The target is a gamma-glutamylcyclotransferase AIG2-like domain-containing protein from Imperialibacter, possibly just one domain of it.

Target sequence: MKKSDLIFVYGTLMSGFEGPCAVFLRKNASLLGEASCSGYLYRVSWYPGLVLSPEALAFGELYKIKESSEVTFWATLDEYEGVDPMLLVGDEYIRQQIDVRMDSKMLTAWTYLFTGPKKGKPIAGGRFYPDKSAL

The starting design is a 69-residue minibinder: NNKEFSYEEYERMMREIEYLKRKLEEILRLMERYGFDNAELLMMYARVMRRYRKAWRELAEYLYYALNF

Predicted structure:
């Protein structure tokens, strides 16, 4: 599998969030736009987790990682998500390449997939903070 | 209906969360002083935030099982 320079984020790393790691992401990657993938967003606690499924859509943002930042980019985000940078697995998330749709194109991007217990119902509409869609 | 709920267990989990929150606030104050692009501070923030999320997840799981029977 070819390694993508794209990342799909759907939670606290999105542009609407002001945490240090979200700001870091925006400084070290370029926002390409809104994207979606086939999956459910679960509310793990105050933060979400993505689980792949053909039955639903999850929405987020697609970024292109700056080549000069690639090593530092992954080191920081893998620490934030608790993922081992060599094995790409952790106790809550794994880092994996998935298919995402942006505009009418299918693209391959890295994302963090939730591997913990799936509790309760998925987030309706497949969007986590801030859903600015029309009411 | 709290027969499986333990206040002592809840308090222990809340103390861990509060401790981690205070550490995050301290790191943020240092980042305000030394810059949000300081690599060491950002890595410290990432580590503590991961522990903070996990502590909240553990509390959520505890409450789910203690209150859902």
């Amino acid at each position: 599998m070819k390694k993508s320079d794209l990342i799909f984020v759907y939670g606290t790393l999105m542009s609407g969030f002001e945490g240090p790691c979200a700001v870091f992401l925006r400084k070290n990657a370029s926002l390409l736009g809104e994207a979606s993938c086939s999956g459910y967003l679960y509310r793990v606690s105050w933060y979400p987790g993505l689980v792949l499924s053909p039955e639903a859509l999850a929405f987020g943002e697609l970024y292109k990682i700056k080549e000069s930042s690639e090593v530092t980019f992954w080191a920081t985000l893998d620490e934030y998500e608790g993922v081992d940078p060599m094995l790409l697995v952790g106790d809550e998330y794994i880092r994996q390449q998935i298919d995402v749709r942006m505009d009418s194109k299918m693209l391959t991007a890295w994302t963090y997939l939730f591997t913990g217990p799936k509790k309760g119902k998925p987030i309706a509409g497949g969007r986590f903070y801030p859903d600015k869609s029309a009411l | 209906n709290n027969k499986e709920f333990s206040y002592e267990e809840y308090e222990r989990m809340m103390r861990e969360i509060e401790y981690l929150k205070r550490k995050l606030e301290e790191i943020l104050r240092l980042m305000e002083r030394y810059g949000f692009d300081n690599a060491e501070l950002l890595m410290m923030y990432a580590r503590v935030m991961r522990r903070y999320r996990k502590a909240w997840r553990e509390l959520a799981e505890y409450l789910y099982y203690a209150l859902n029977f």

The site on the target includes helical residues P20, C21, F24, A75, T76 and E79 to E81, loops around W46, E92 and K119, and strand residue F114. The binder meets it mainly through its second helix, where every change lies unless noted otherwise. Each verdict on binding comes from evaluating predicted structures, so neither structures nor outcomes are measured. Each round alters the best design so far, called the baseline.

## Round 1

Problem: Binder R50 rests against target G82. What does R50H do?

Solution: The change is expected to help, and H50 joins the baseline. Histidine keeps the G82 contact and adds target Y80 and E81, perhaps because a compact polar ring fits this helix end better than a long arginine.

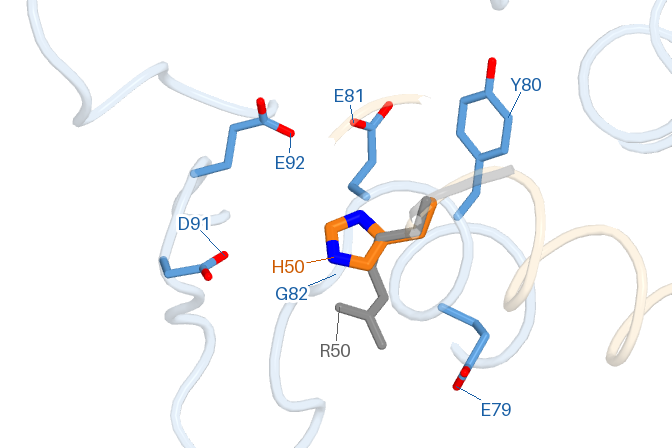
R50H near target Y80, E81 and G82, with the old side chain gray, the new one orange and target residues blue. Throughout, dashed lines are the polar contacts of just the one model drawn; a bond that most other predictions lack is treated as absent in the text.

## Round 2

Problem: Binder Y45 touches target P20 and C21, and A60 grazes target V44, S45 and K119. Binder R53 lies against target W46, hydrogen bonds with Y47 and Y80 through backbone atoms, and forms a salt bridge with E81. How do Y45W, R53Q and A60Y fare?

Solution: Together they are expected to hurt greatly, so the baseline stands. W45 adds target Y80 and Y60 meets target S45. Q53 still makes hydrogen bonds but lacks the salt bridge, a plausible cost that this combination cannot isolate.

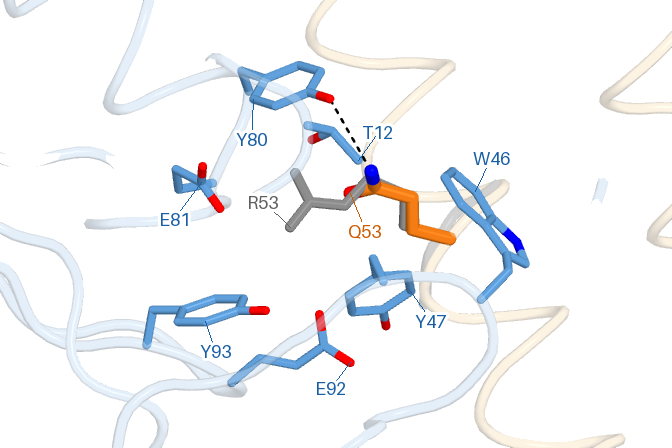
R53Q among target W46, Y47, Y80 and E81.

## Round 3

Problem: Binder H50 contacts target Y80, E81 and G82. What follows from H50L?

Solution: Leucine is expected to hurt, and H50 stays. L50 reaches only target G82. Binder R53 gains a salt bridge to target E92 but loses its Y47 hydrogen bond and Y80 packing, suggesting that a branched, nonpolar neighbor unsettles it.

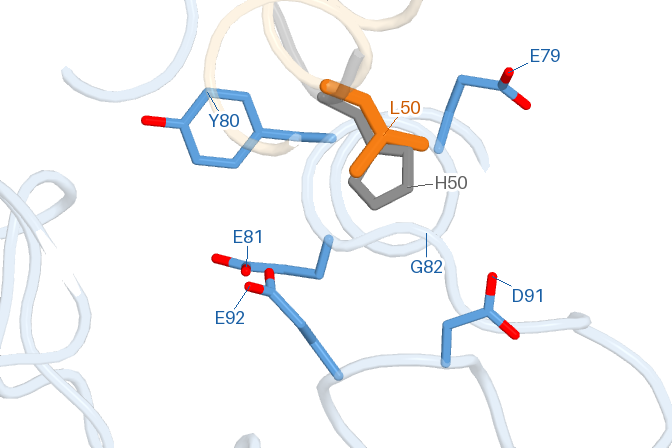
H50L beside target Y80, E81 and G82.

## Round 4

Problem: Binder Y64 lies against target K119. What is the effect of Y64W?

Solution: Little difference is expected, and the baseline keeps Y64. Tryptophan touches the same lysine, so either aromatic ring seems adequate.

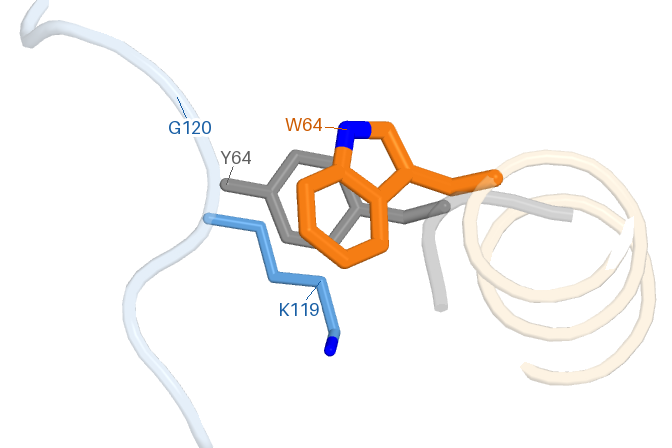
Y64W with target K119 and G120.

## Round 5

Problem: Binder E61 touches target P117 and K119. How does E61N compare?

Solution: Predicted binding is about level, so E61 remains. N61 hydrogen bonds to target K119 but leaves P117, and binder H50 loses contact with target Y80. The gains and losses may cancel.

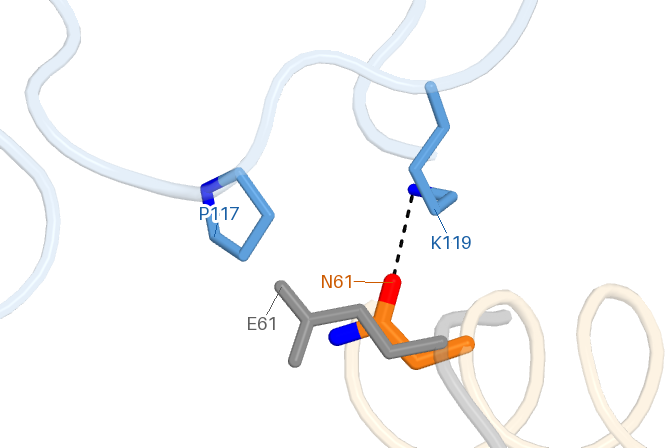
E61N near target P117 and K119.

## Round 6

Problem: Binder L28, in the first helix, touches target P20, while Y45 meets target P20 and C21, and H50 meets target Y80 to G82. What comes of L28M, Y45W and H50G?

Solution: The trio is expected to hurt badly and is dropped. M28 keeps target P20 and W45 adds target Y80, but G50 hardly reaches that tyrosine and binder R53 no longer packs against it. Glycine may cost both contact and helix stability, although Y45W, shared with round 2, is also a suspect.

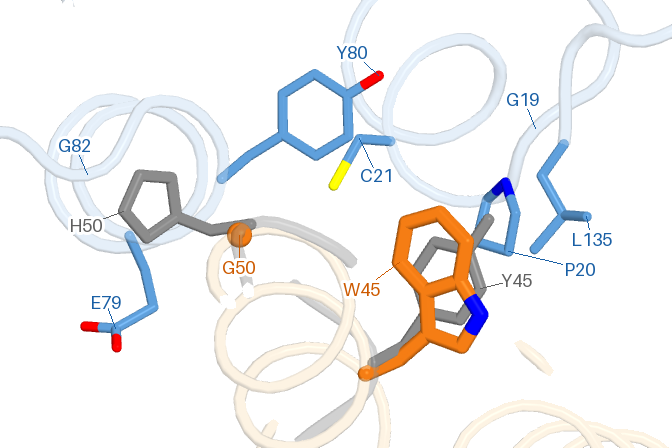
Y45W and H50G with target P20, C21, Y80 and G82.

## Round 7

Problem: Binder R53 engages target W46, Y47, Y80 and E81. What happens with R53I?

Solution: This change alone is expected to hurt severely, and R53 is retained. The variant cannot be placed reliably on the target. Isoleucine lacks arginine's reach, charge and side-chain hydrogen bond donors, which probably anchor the binder.

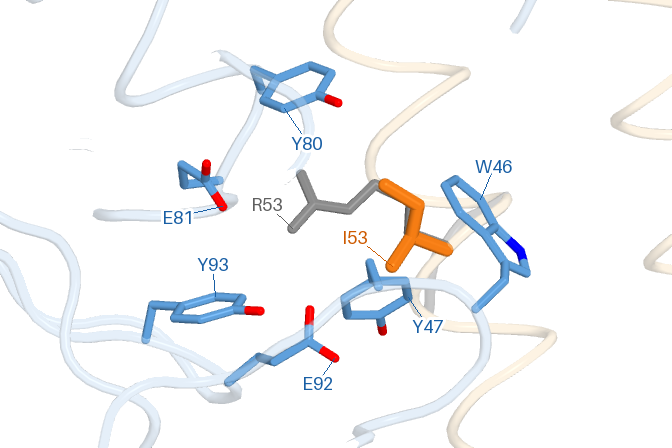
R53I, overlaid on the earlier design's pose, with target W46, Y47, Y80 and E81.

## Round 8

Problem: Binder L42 sits against target P20, F24 and T76, A46 against target E79 and Y80, and E61 against target P117 and K119. What do L42Y, A46G and E61Q do?

Solution: They are expected to hurt, leaving the baseline as it is. Y42 loses target T76, G46 only skims the surface, and Q61 has no lasting partner. New polar links from binder F36 to target K27 and binder R57 to target D91 apparently cannot offset the thinner packing.

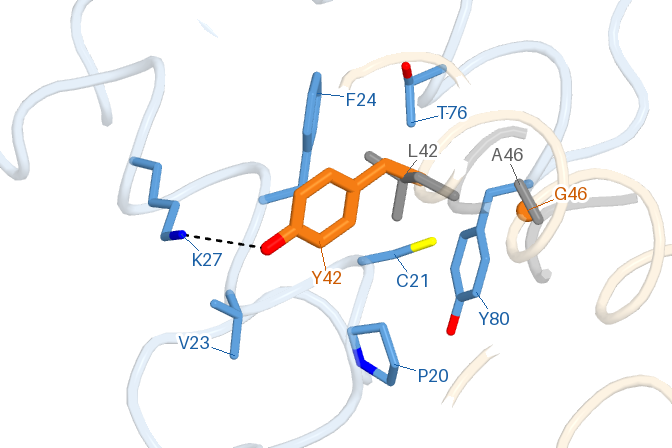
L42Y and A46G near target P20, F24, T76 and Y80.

## Round 9

Problem: Binder R29, in the first helix, has no consistent target partner. R47 forms a salt bridge with target E79, and A60 brushes target V44, S45 and K119. How do R29E, R47S and A60D turn out?

Solution: The set is expected to help, and all three enter the baseline. S47 hydrogen bonds to target E79, D60 hydrogen bonds to target S45, and binder R57 now reaches target F114. Short polar side chains may suit these partners, but no single change can take the credit.

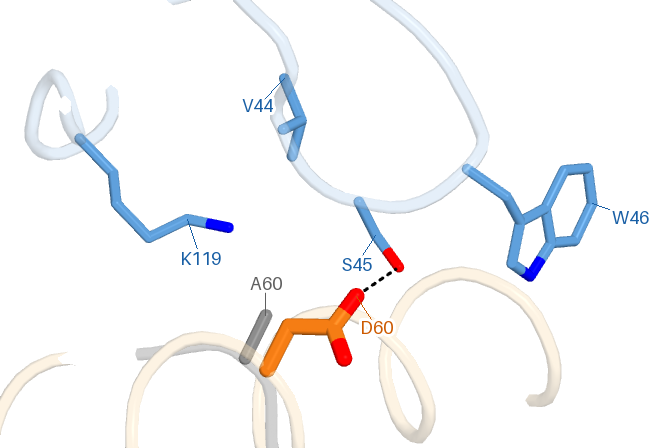
A60D beside target V44, S45, W46 and K119.

## Round 10

Problem: Binder H50 still meets target Y80, E81 and G82. What about H50Q?

Solution: The swap is expected to be roughly neutral, so H50 carries on. Glutamine holds target Y80 and G82, while binder M49 and Y52 pick up target L135. A medium-sized polar residue may be what this position needs.

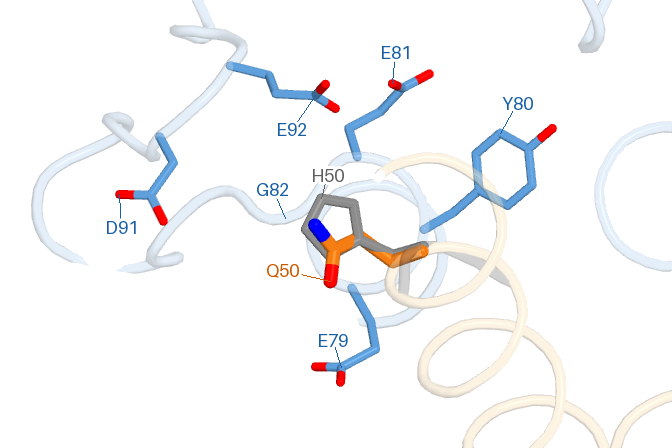
H50Q with target Y80, E81 and G82.

## Round 11

Problem: Binder M43 covers target A75, T76 and E79. R57 touches target V44 and F114 and pairs with E92, and D60 hydrogen bonds to target S45. What results from M43N, R57W and D60L?

Solution: A large loss in binding is predicted, and none is kept. N43 scarcely reaches target E79. W57 touches target E92 and P117 with no salt bridge, and L60 meets target S45 with no hydrogen bond. Lost packing and lost polar pairing probably both contribute.

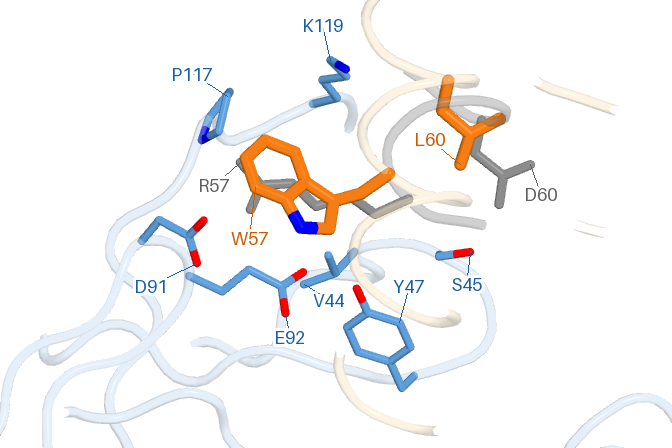
R57W and D60L among target S45, E92 and P117.

## Round 12

Problem: Binder K54 forms a salt bridge with target D91. Where does K54R leave the design?

Solution: It is expected to bind about as well, and K54 stays. Arginine pairs with both target D91 and E92, and binder H50 gains a hydrogen bond to D91. These contacts do not explain the lack of benefit.

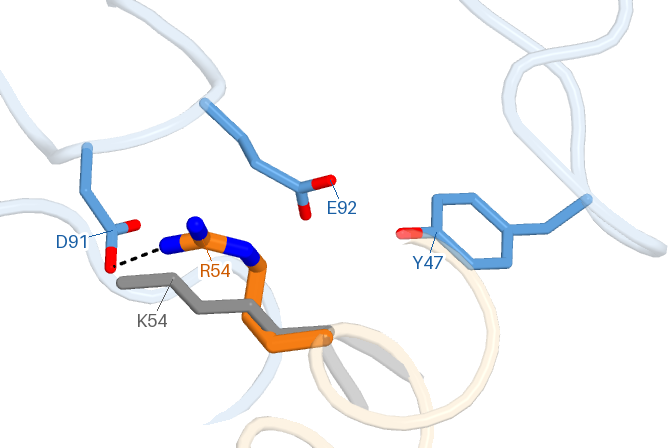
K54R near target Y47, D91 and E92.

## Round 13

Problem: Binder L42 touches target P20, F24 and T76, while S47 and D60 hydrogen bond to target E79 and S45, respectively. How do L42V, S47R and D60I fare?

Solution: These changes are expected to hurt and are set aside. V42 retains only target F24 and I60 merely grazes target S45, although R47 restores the salt bridge to target E79. Valine may be too short, and isoleucine cannot replace aspartate's hydrogen bond.

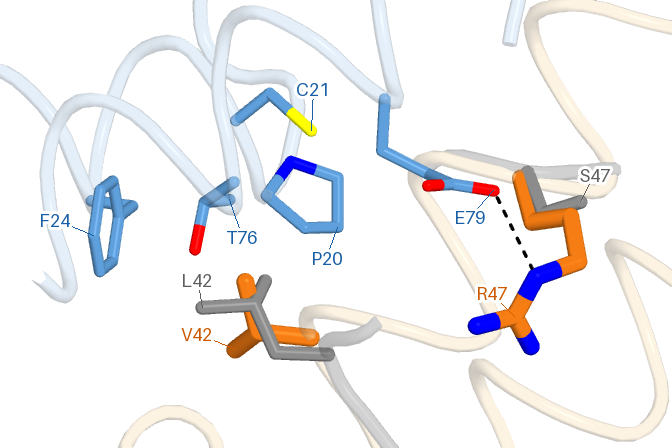
L42V and S47R with target P20, F24, T76 and E79.

## Round 14

Problem: In the current baseline, binder E61 touches only target K119. What does E61N do here?

Solution: Again it is expected to neither help nor hurt, and E61 remains. Asparagine trades packing for a hydrogen bond to the lysine, whose flexibility may accommodate either partner.

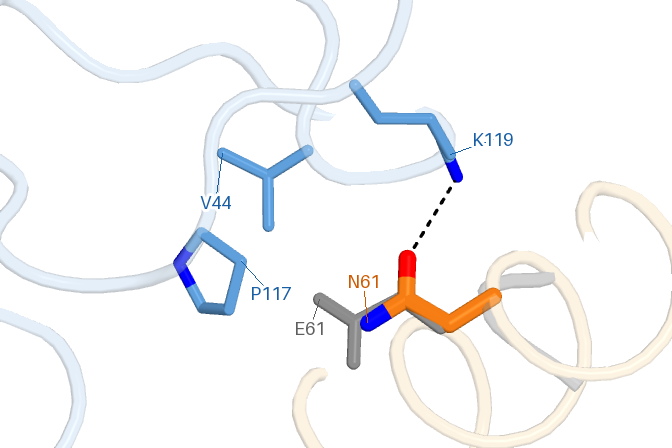
E61N beside target V44, P117 and K119.

## Round 15

Problem: Binder S47 hydrogen bonds to target E79, Y52 leans on target W46, and R53 links target W46, Y47, Y80 and E81. What follows from S47P, Y52M and R53D?

Solution: The combination is expected to hurt greatly and is discarded. No dependable binding arrangement emerges. Aspartate may repel target E81 and proline may distort the binder's helix, but their effects cannot be separated from that of Y52M.

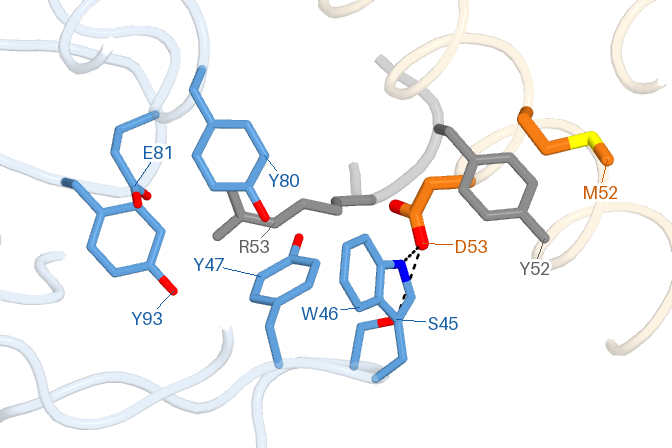
R53D and Y52M with target W46, Y47, Y80 and E81.

## Round 16

Problem: Binder L28 touches target P20 from the first helix, A46 faces target E79 and Y80, and R57 contacts target V44, E92 and F114. What is the effect of L28H, A46S and R57L?

Solution: Predicted binding falls sharply, so the baseline holds. H28 and S46 keep their partners, but L57 loses target V44, F114 and the E92 salt bridge. As in round 11, removing R57 is a likely but unisolated cause.

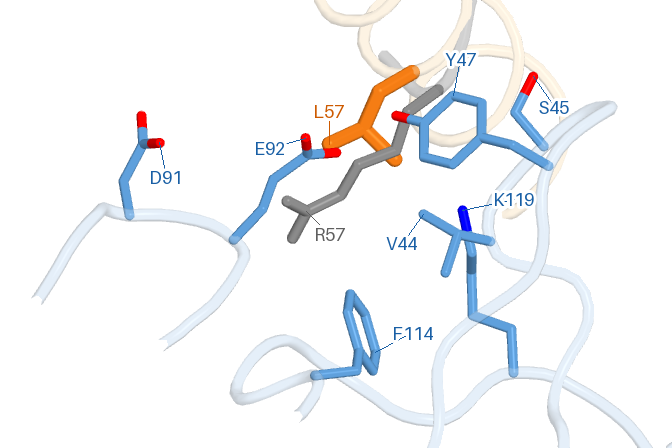
R57L among target V44, E92 and F114.

## Round 17

Problem: Binder A46 lies against target E79 and Y80. How does A46W compare?

Solution: Tryptophan is expected to hurt a great deal, and A46 stays. The new ring touches target C21, F24, T76 and Y80, but binder L42 loses target P20 and T76, and binder M43 also loses T76. Its bulk probably wedges these neighbors away.

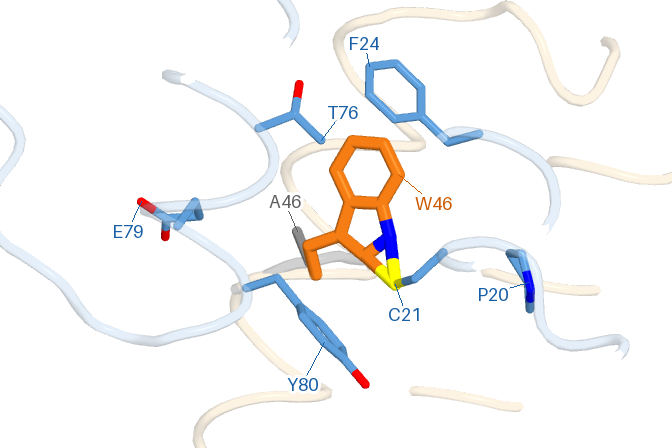
Binder A46W near target C21, F24, T76 and Y80.

## Round 18

Problem: Binder Y52 touches target W46, D60 hydrogen bonds to target S45, and E61 meets target K119. What comes of Y52V, D60S and E61Q?

Solution: Jointly they are expected to hurt heavily, and none carries forward. V52 still reaches target W46, but S60 has no stable contact and Q61 only brushes target P117 and K119. The hold on both loops seems to loosen.

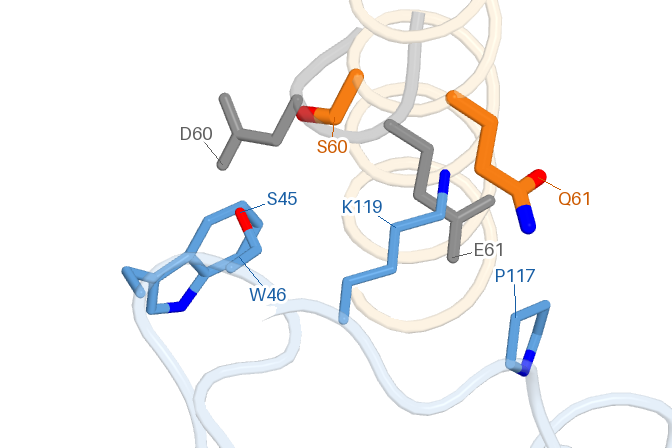
D60S and E61Q with target S45, P117 and K119.

## Round 19

Problem: Binder D60 touches and hydrogen bonds to target S45. What happens with D60Q?

Solution: The change is expected to hurt, so D60 is kept. Glutamine preserves both interactions, yet binder H50 loses target Y80 and binder R57 loses target F114. Aspartate's shorter reach, or its negative charge near target K119, may matter beyond the hydrogen bond.

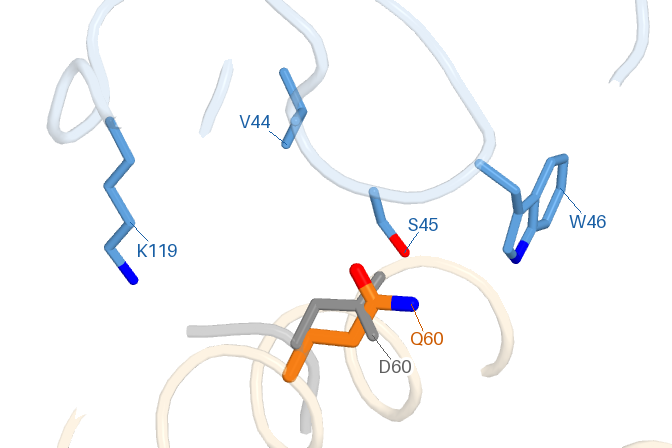
D60Q beside target V44, S45, W46 and K119.

## What the predictions favor

The best design comes from round 9. It carries R29E, R47S, R50H and A60D, and is predicted to bind far better than the start.

Final sequence: NNKEFSYEEYERMMREIEYLKRKLEEILELMERYGFDNAELLMMYASVMHRYRKAWRELDEYLYYALNF

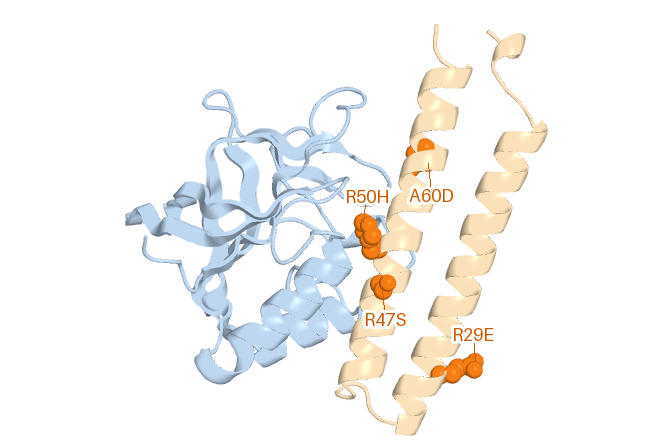
The final complex, with the target pale blue, the binder pale orange and side chains that differ from the start as orange spheres.

The predictions favor a binder helix anchored by R53, which joins the target's W46 and Y47 loop to Y80 and E81. Beside it, binder position 50 does best with histidine or glutamine. Farther along, aspartate is preferred at 60, facing target S45, and arginine appears valuable at 57, facing target E92, though that evidence comes from combined changes.

Toward target P20, F24 and T76, the favored binder packs with L42, M43 and Y45 and keeps a small alanine at 46. Its aromatic Y52 and W56 lie against target W46. Of these, only A46 is tested alone. The binder tolerates arginine at 54, asparagine at 61 and tryptophan at 64 without predicted gain.

The clearest things to avoid in the binder are replacing R53, crowding position 46 with a large ring, and putting leucine at 50 or glutamine at 60. Glycine or proline within the contact helix also looks unfavorable, although each appears only alongside other changes.